Q: A tryptophan sits on a helix in the binding site of this bacterial AraC family transcriptional regulator, the target of a 92-residue minibinder.

The target is: MREGGHRFERVRDYLHDNYMHPVTLDELARVASLSPWHFQRQFKAHFHVTPHQMLMAIRLWRAKAFLTLGMPAADVAAATGLTDQSHLTRAFTHRYGITPVRYQKQVYPR

The starting binder is: MSIKEIFKKFFKVKKFSELSDENKAKVAGGILSGLPPSELEKLIKSPNGEKFFTSMAKGLTKQDIKDFKLIKRTEGLKNADEIIKAAEKYKK

This is the structural model for those sequences.
């Protein structure tokens, strides 16, 4: 009897509520009611990304939203749980093909 | 606040499919920008909110769609494909 869909969607919702601070594999595994080893494998089988990859996708998606609303890039890193502005810039640019500052200039005119 | 409550409170409809084409674009843009319900409410009330929702929908990329499908919240998921389809109407 398998409930893979419901438990992993609960983990995704948990990440949405907790992305802004450190999140451990152990706590995600507890949300899923699995050992850390089984959690990682079944999570990736279900979503086709690792838990860390999903957390980063959520953080960068929220960063994009905060930039669209006008939050300075320096503040966005802290608000999204990224280490610092350099980490934000590298990860955001890798995913979206544009720096956070340049993105903000395109979508938030003064 | 849930997506259903937003439809009822701000647009007086029960579901996404009942929105006007203009309001579909606004809601799709807001949801696809990844805003939590509290921030979506603020943006709906903002004098610039409509412009930003419309811009986000028109600027939707393949990466944005991939990310949304991956990270979408469970609440409101039955609307997800309709939201993506409505937003894609405004893509180049």
């Amino acid at each position: 009897m398998r409930e893979g869909g419901h438990r992993f969607e609960r983990v995704r919702d948990y990440l949405h509520d907790n992305y802004m601070h450190p999140v451990t594999l152990d706590e995600l595994a507890r949300v899923a009611s699995l050992s850390p080893w089984h959690f990682q494998r079944q999570f990736k089988a279900h979503f086709h990304v690792t838990p860390h990859q999903m957390l980063m996708a959520i953080r960068l998606w929220r960063a994009k939203a905060f930039l669209t609303l006008g939050m300075p890039a320096a503040d966005v890193a802290a608000a999204t749980g990224l280490t610092d502005q350099s980490h934000l810039t590298r990860a955001f640019t890798h995913r979206y093909g544009i720096t956070p500052v340049r993105y903000q200039k395109q979508v938030y005119p003064r | 606040m849930s997506i259903k409550e937003i439809f009822k409170k701000f647009f007086k409809v029960k579901k996404f499919s009942e929105l006007s084409d203009e309001n579909k674009a606004k809601v799709a843009g807001g949801i696809l920008s990844g805003l939590p319900p509290s921030e979506l409410e603020k943006l709906i009330k903002s004098p610039n909110g409509e412009k930003f929702f419309t811009s986000m929908a028109k600027g939707l990329t393949k990466q944005d769609i991939k990310d949304f499908k991956l990270i979408k919240r469970t609440e409101g998921l039955k609307n997800a494909d309709e939201i993506i389809k409505a937003a894609e109407k405004y893509k180049k």

How do they meet?

A: Every structure and binding effect here is a prediction, as none of these binders has been made or assayed. That tryptophan, target Trp61, lies against binder Ile71 and forms a backbone hydrogen bond with binder Leu32. The binder's fifth helix also supplies Asp64 and Asp67, which pair with target Lys64 and Arg95, and the following loop meets target Arg12, Asp13, His16 and Asp17.

Q: The first candidate is Ser33Trp/Lys72Glu. Binder Ser33 grazes target Trp61 and Ala65, while Lys72 has a backbone hydrogen bond with target Arg12. What happens?

A: Predicted affinity is lower, so the starting design remains the baseline, the best so far. Trp33 rests on target Lys64, Ala65 and Tyr103, but Glu72 hardly reaches Arg12. The lost bond may matter, though either substitution could be responsible.

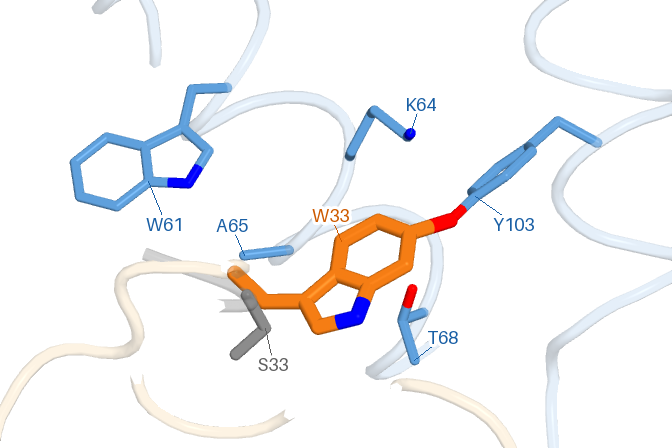
Ser33Trp near target Trp61, Lys64, Ala65 and Tyr103, with the old side chain gray, the new one orange and target residues blue. The close-ups each come from a single predicted structure, whose polar contacts are dashed; only those that persist from model to model count as bonds in the text.

Q: What about Phe68Ser? This fifth-helix phenylalanine only brushes target Trp61.

A: It underperforms in silico and is dropped. The binder cannot be placed reliably. Perhaps the ring supports the binder's own fold in a way serine cannot.

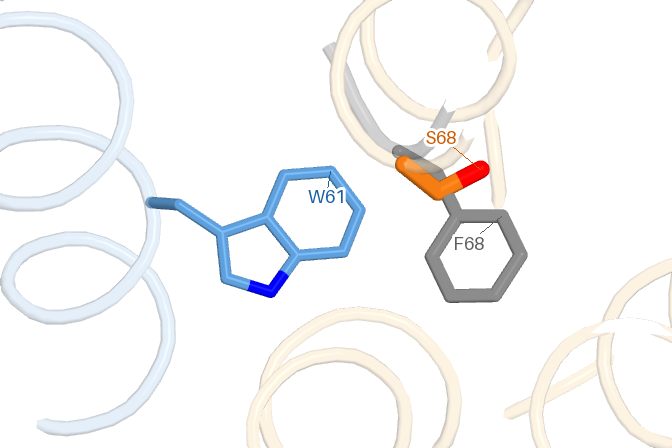
Phe68Ser beside target Trp61.

Q: And Ser33Ala, at the serine that skims target Trp61 and Ala65?

A: The predicted effect is positive, and this becomes the baseline. Ala33 nestles against both residues and makes a backbone hydrogen bond with target Arg62. The binder shifts, bringing its Ile3 onto target Phe66 and its Ile6 onto target Leu69 and Met71, while its Leu32 and Gly34 lose their backbone bonds and its Met56 leaves target Thr68. Shedding the hydroxyl probably suits this nonpolar spot.

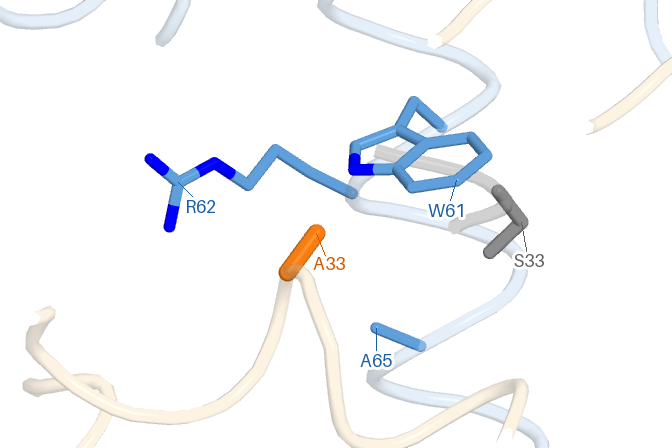
Ser33Ala with target Trp61, Arg62 and Ala65, the old binder laid onto the new pose.

Q: How does Gly30Ala/Phe68Leu fare? Gly30 lightly touches target Ala65 and Thr68, and Phe68 now leans on target Trp61.

A: The pair is expected to reduce affinity and is set aside. Neither new residue holds a contact with the target, and the pose moves, trading the contacts of binder Ile3 and Ile6 for others at target Thr68 and Leu69. Losing the ring may be the cost, as with Phe68Ser.

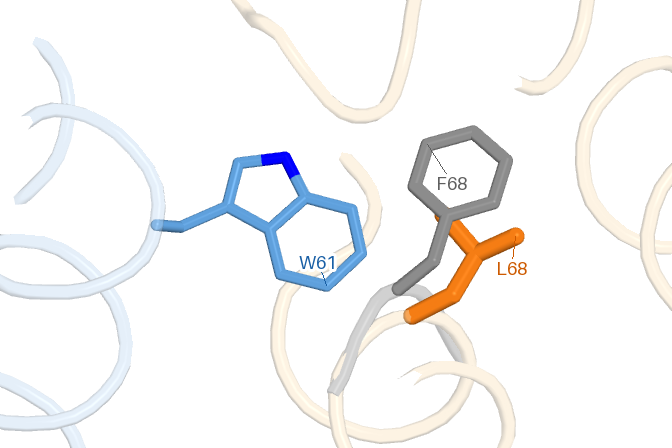
Phe68Leu beside target Trp61.

Q: Does Gly76Lys matter, at a loop position with no lasting target contact?

A: Yes, predicted affinity is far lower, and glycine stays. Lysine finds no partner either, and binder Leu32 comes off target Trp61. The contacts explain little; the loop may need a backbone shape that glycine adopts more easily.

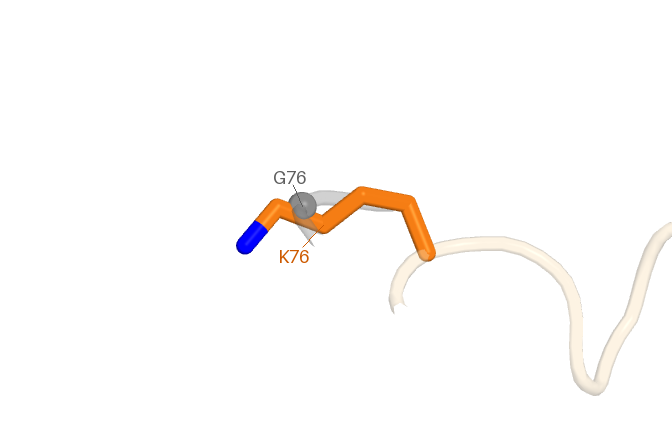
Gly76Lys, with no target residue near enough to draw.

Q: Next is Gly30Ala/Gly34Leu, in the second helix. Both glycines graze target Ala65, and Gly30 also skims target Thr68.

A: This outperforms the baseline in silico by a wide margin and replaces it. Ala30 fits against target Ala65, Thr68 and Leu69, and Leu34 covers target Arg62, Ala65 and Phe66. Binder Leu60 reaches target Trp61, although binder Ile3 leaves Phe66. The added side chains plausibly fill gaps and steady the helix, but their shares cannot be separated.

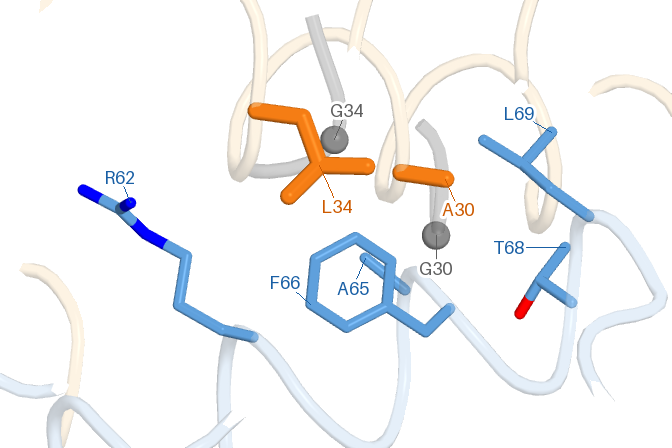
Gly30Ala/Gly34Leu with target Arg62, Ala65, Phe66, Thr68 and Leu69.

Q: What of Phe7Leu/Asp64Pro? Phe7 sits on target Leu69; Asp64 touches target Trp61 and forms a salt bridge with target Lys64.

A: The predicted effect is strongly negative, and neither is kept. No dependable pose emerges. Proline removes the charge and probably distorts the fifth helix, though shrinking Phe7 may contribute.

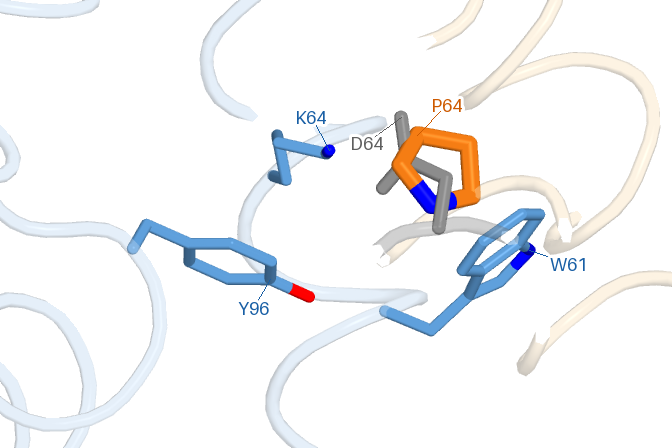
Asp64Pro laid onto the earlier design's pose, with target Trp61, Lys64 and Tyr96.

Q: And Lys14Phe, where a loop lysine lies against target Tyr108?

A: Predicted affinity is essentially unchanged, so the baseline keeps lysine. Phenylalanine meets the same tyrosine, suggesting that a ring and lysine's hydrocarbon stem serve about equally.

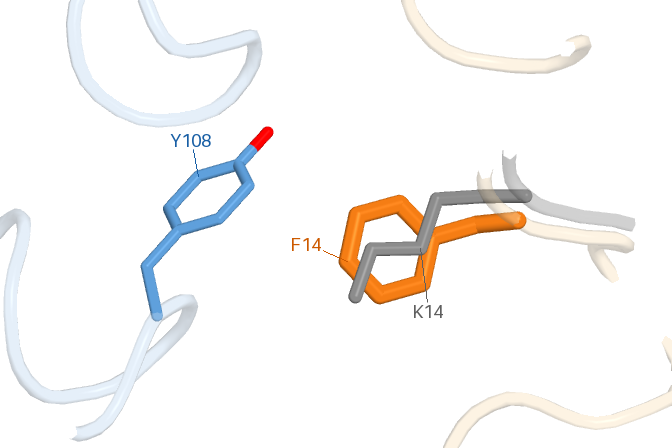
Lys14Phe beside target Tyr108.

Q: Consider Ile6Leu/Arg73Lys/Thr74Lys. What do the old residues do, and what follows?

A: Ile6 contacts target Phe66, Leu69 and Met71. Arg73 rests on target His16 and pairs with target Asp17, though near the like charge of target Arg62. Thr74 hydrogen-bonds to target Asp13 through backbone and side chain. The candidate underperforms in silico and is discarded. Leu6 keeps the same partners, but Lys73 merely brushes target Arg12 and Lys74 engages nothing steadily. The lost polar network is the likely cause.

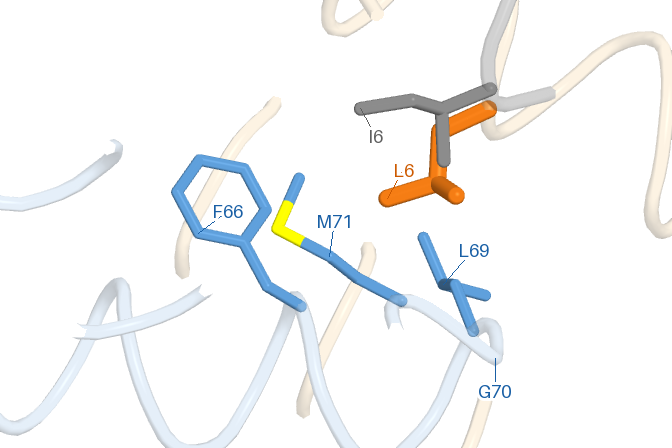
Ile6Leu with target Phe66, Leu69, Gly70 and Met71.

Q: How about Ile6Phe/Phe7Leu/Lys72Leu? Ile6 covers that same patch, Phe7 meets target Leu69, and Lys72 has its backbone bond with target Arg12.

A: Together they are expected to reduce affinity sharply, so the baseline stands. Phe6 and Leu72 preserve the old contacts, while Leu7 scarcely reaches Leu69, which binder Val27 now touches. Looser packing at position 7 is a possible reason, but the contacts hardly explain so large a drop.

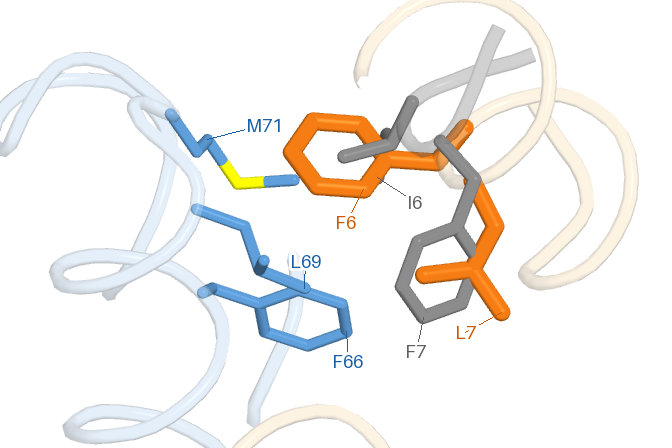
Ile6Phe/Phe7Leu with target Phe66, Leu69 and Met71.

Q: Then Phe7Met/Asp67Glu/Leu70Tyr? Phe7 lies on target Leu69, and Asp67 touches target Trp61 and pairs with target Arg95. Leu70 sits against target Val49 and Met54, with a backbone bond to target Arg12.

A: Predicted affinity is much lower, and none carries forward. Glu67 bridges target Lys64 and Arg95 and hydrogen-bonds to target Tyr96, but Met7 disengages and Tyr70 only grazes Val49. Some packing on target Trp61 and His16 also goes. The extra polar contacts apparently cannot repay the lost nonpolar fit.

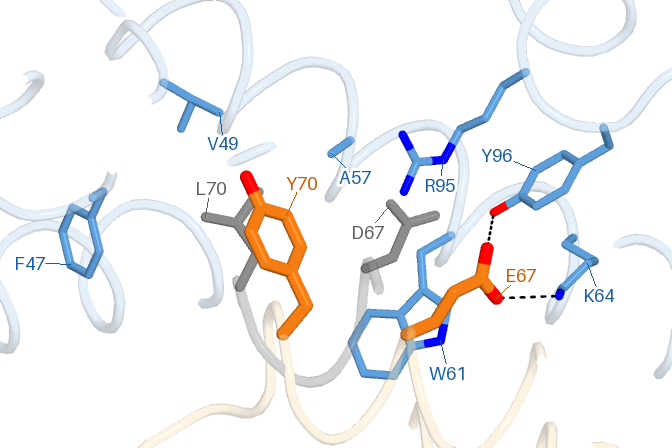
Asp67Glu/Leu70Tyr with target residues including Val49, Trp61, Lys64, Arg95 and Tyr96.

Q: What does Gly76Lys do on the present baseline, where the glycine still has no regular target partner?

A: Its predicted effect is again strongly negative, and it is rejected. This time the binder's placement is uncertain, which fits the idea that the loop's shape depends on glycine.

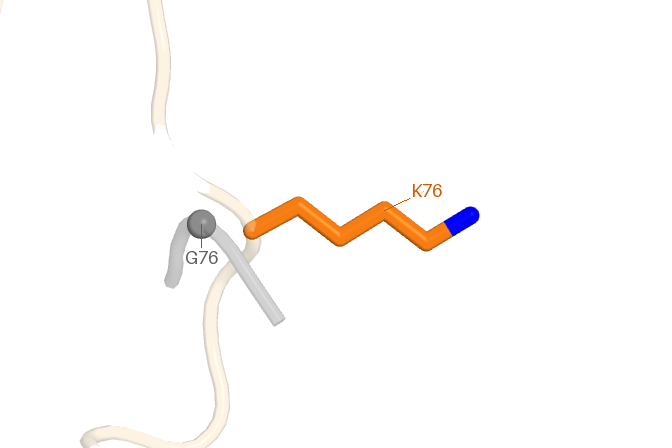
Gly76Lys, with no target residue within drawing range.

Q: And Ala30Tyr, at the alanine against target Ala65, Thr68 and Leu69?

A: It underperforms badly in silico, so alanine stays. There is no trustworthy pose to inspect, but a space that accepts a methyl group is probably too tight for a ring.

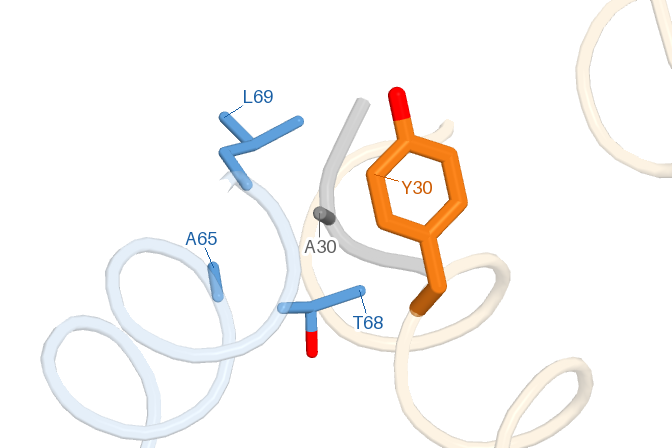
Ala30Tyr with target Ala65, Thr68 and Leu69.

Q: Ile6Glu/Asp64Gln changes the isoleucine on target Phe66, Leu69 and Met71, and the aspartate on target Trp61 and Lys64. The result?

A: Far lower predicted affinity, leaving the baseline as it is. The binder finds no convincing position. Putting a charge on an oily patch and removing a salt bridge could each do harm.

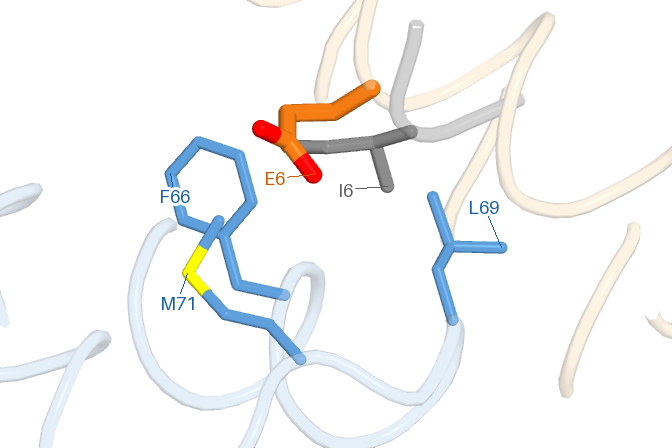
Ile6Glu with target Phe66, Leu69 and Met71.

Q: What about Leu70Glu alone, given that leucine's packing with target Val49 and Met54 and its backbone bond to target Arg12?

A: The substitution is expected to reduce affinity greatly and is not adopted. The pose is unresolved. A carboxylate would presumably give up water here with little in return from those nonpolar side chains.

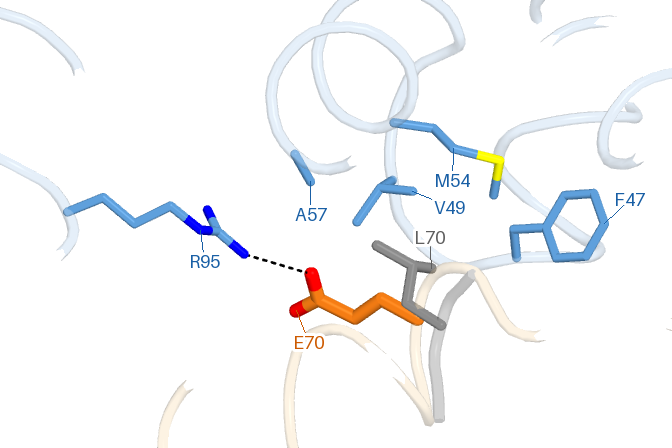
Leu70Glu with target Phe47, Val49, Met54, Ala57 and Arg95.

Q: And Leu70Arg, putting the opposite charge among the same neighbors?

A: Here too the predicted effect is strongly negative, and leucine remains. Arg70 has no stable partner. The binder slides, bringing its Glu75, Gly76 and Leu77 onto the target while losing contacts with target Trp61 and Arg95. Along with the glutamate and tyrosine candidates, this suggests a need for a medium-sized nonpolar side chain.

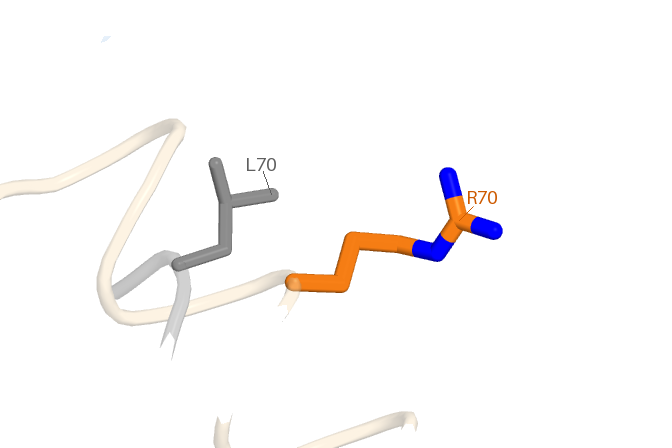
Leu70Arg, the old binder laid onto the new pose, with no target residue close enough to draw.

Q: How does Ala33Ser/Gln63Asn do? Ala33 touches target Trp61 and has a backbone bond with target Arg62; Gln63 lies along target Arg95 and Tyr96.

A: It underperforms heavily in silico and is dropped. Ser33 keeps alanine's contacts, but Asn63 loses glutamine's, and binder Leu32 and Leu60 leave Trp61. Asparagine may be too short, and the earlier Ser33Ala result suggests serine also costs something.

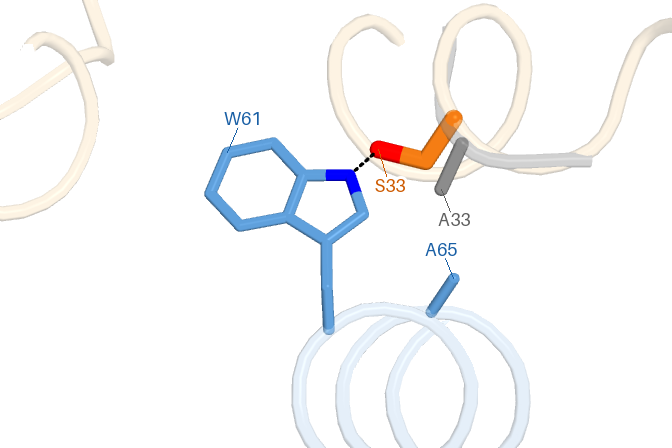
Ala33Ser with target Trp61 and Ala65.

Q: What happens with Lys14Phe/Gly29Arg/Tyr90Arg? Lys14 rests on target Tyr108, while Gly29 and Tyr90 have no persistent target contacts.

A: The combination is expected to enhance affinity and becomes the baseline. Phe14 stays on Tyr108, and Arg90 remains unengaged. Arg29 hydrogen-bonds to the backbone of target Trp61 and lies against that residue and target Lys64, despite the latter's like charge. Binder Ile3 regains target Phe66, while binder Asp67 leaves Trp61. Since Lys14Phe alone is neutral, Arg29 is a plausible contributor, but its effect is not separated from that of Arg90.

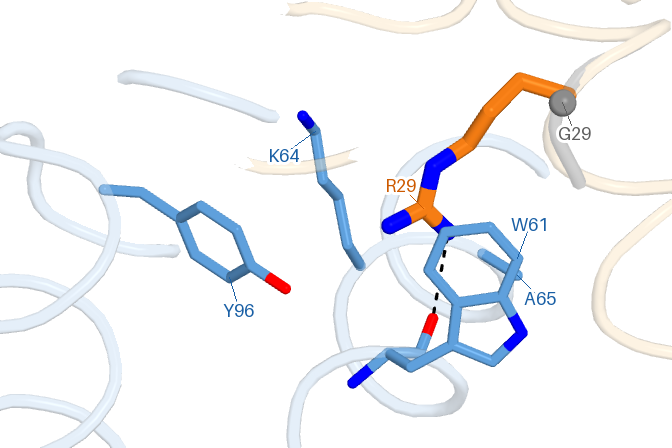
Gly29Arg with target Trp61, Lys64, Ala65 and Tyr96.

Q: Which design is best overall?

A: The one carrying Lys14Phe/Gly29Arg/Gly30Ala/Ser33Ala/Gly34Leu/Tyr90Arg. Its predicted affinity is far higher than the starting binder's, and its interface is modelled with confidence.

Its sequence is: MSIKEIFKKFFKVFKFSELSDENKAKVARAILALLPPSELEKLIKSPNGEKFFTSMAKGLTKQDIKDFKLIKRTEGLKNADEIIKAAEKRKK

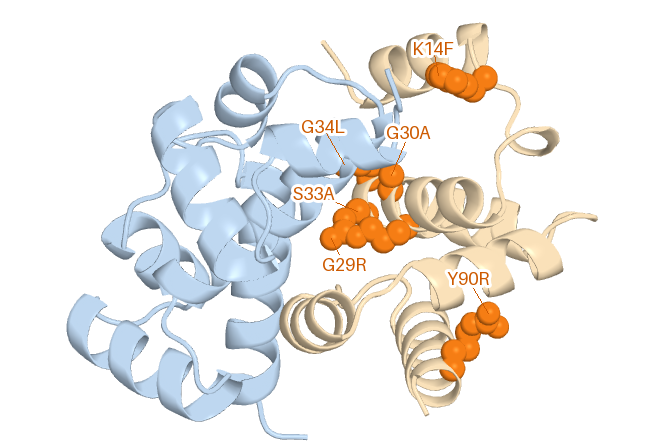
The whole final complex, target pale blue and binder pale orange, with side chains that differ from the start as orange spheres.

Q: So what does this target want from a binder?

A: The predictions favor close nonpolar packing from target Trp61 to Leu69. On the binder's second helix, that means small alanines at 30 and 33 and a larger leucine at 34. Binder Leu32, Leu60, Phe68 and Ile71 surround the tryptophan, possibly helped by Arg29. Binder Ile6 and Phe7 cover the patch around target Leu69, and binder Leu70 suits target Val49 and Met54.

Around that core, the favored designs keep their polar partners: binder Asp64 and Asp67 for target Lys64 and Arg95, binder Gln63 for target Arg95 and Tyr96, and binder Arg73 and Thr74 for target Asp17 and Asp13. These preferences, like those at 6, 7 and 34, rest on combined substitutions and are less certain.

The predictions most clearly disfavor either charge at binder position 70, a bulky ring at 30, serine at 33 or 68, and lysine in place of Gly76, even though that glycine makes no steady contact with the target.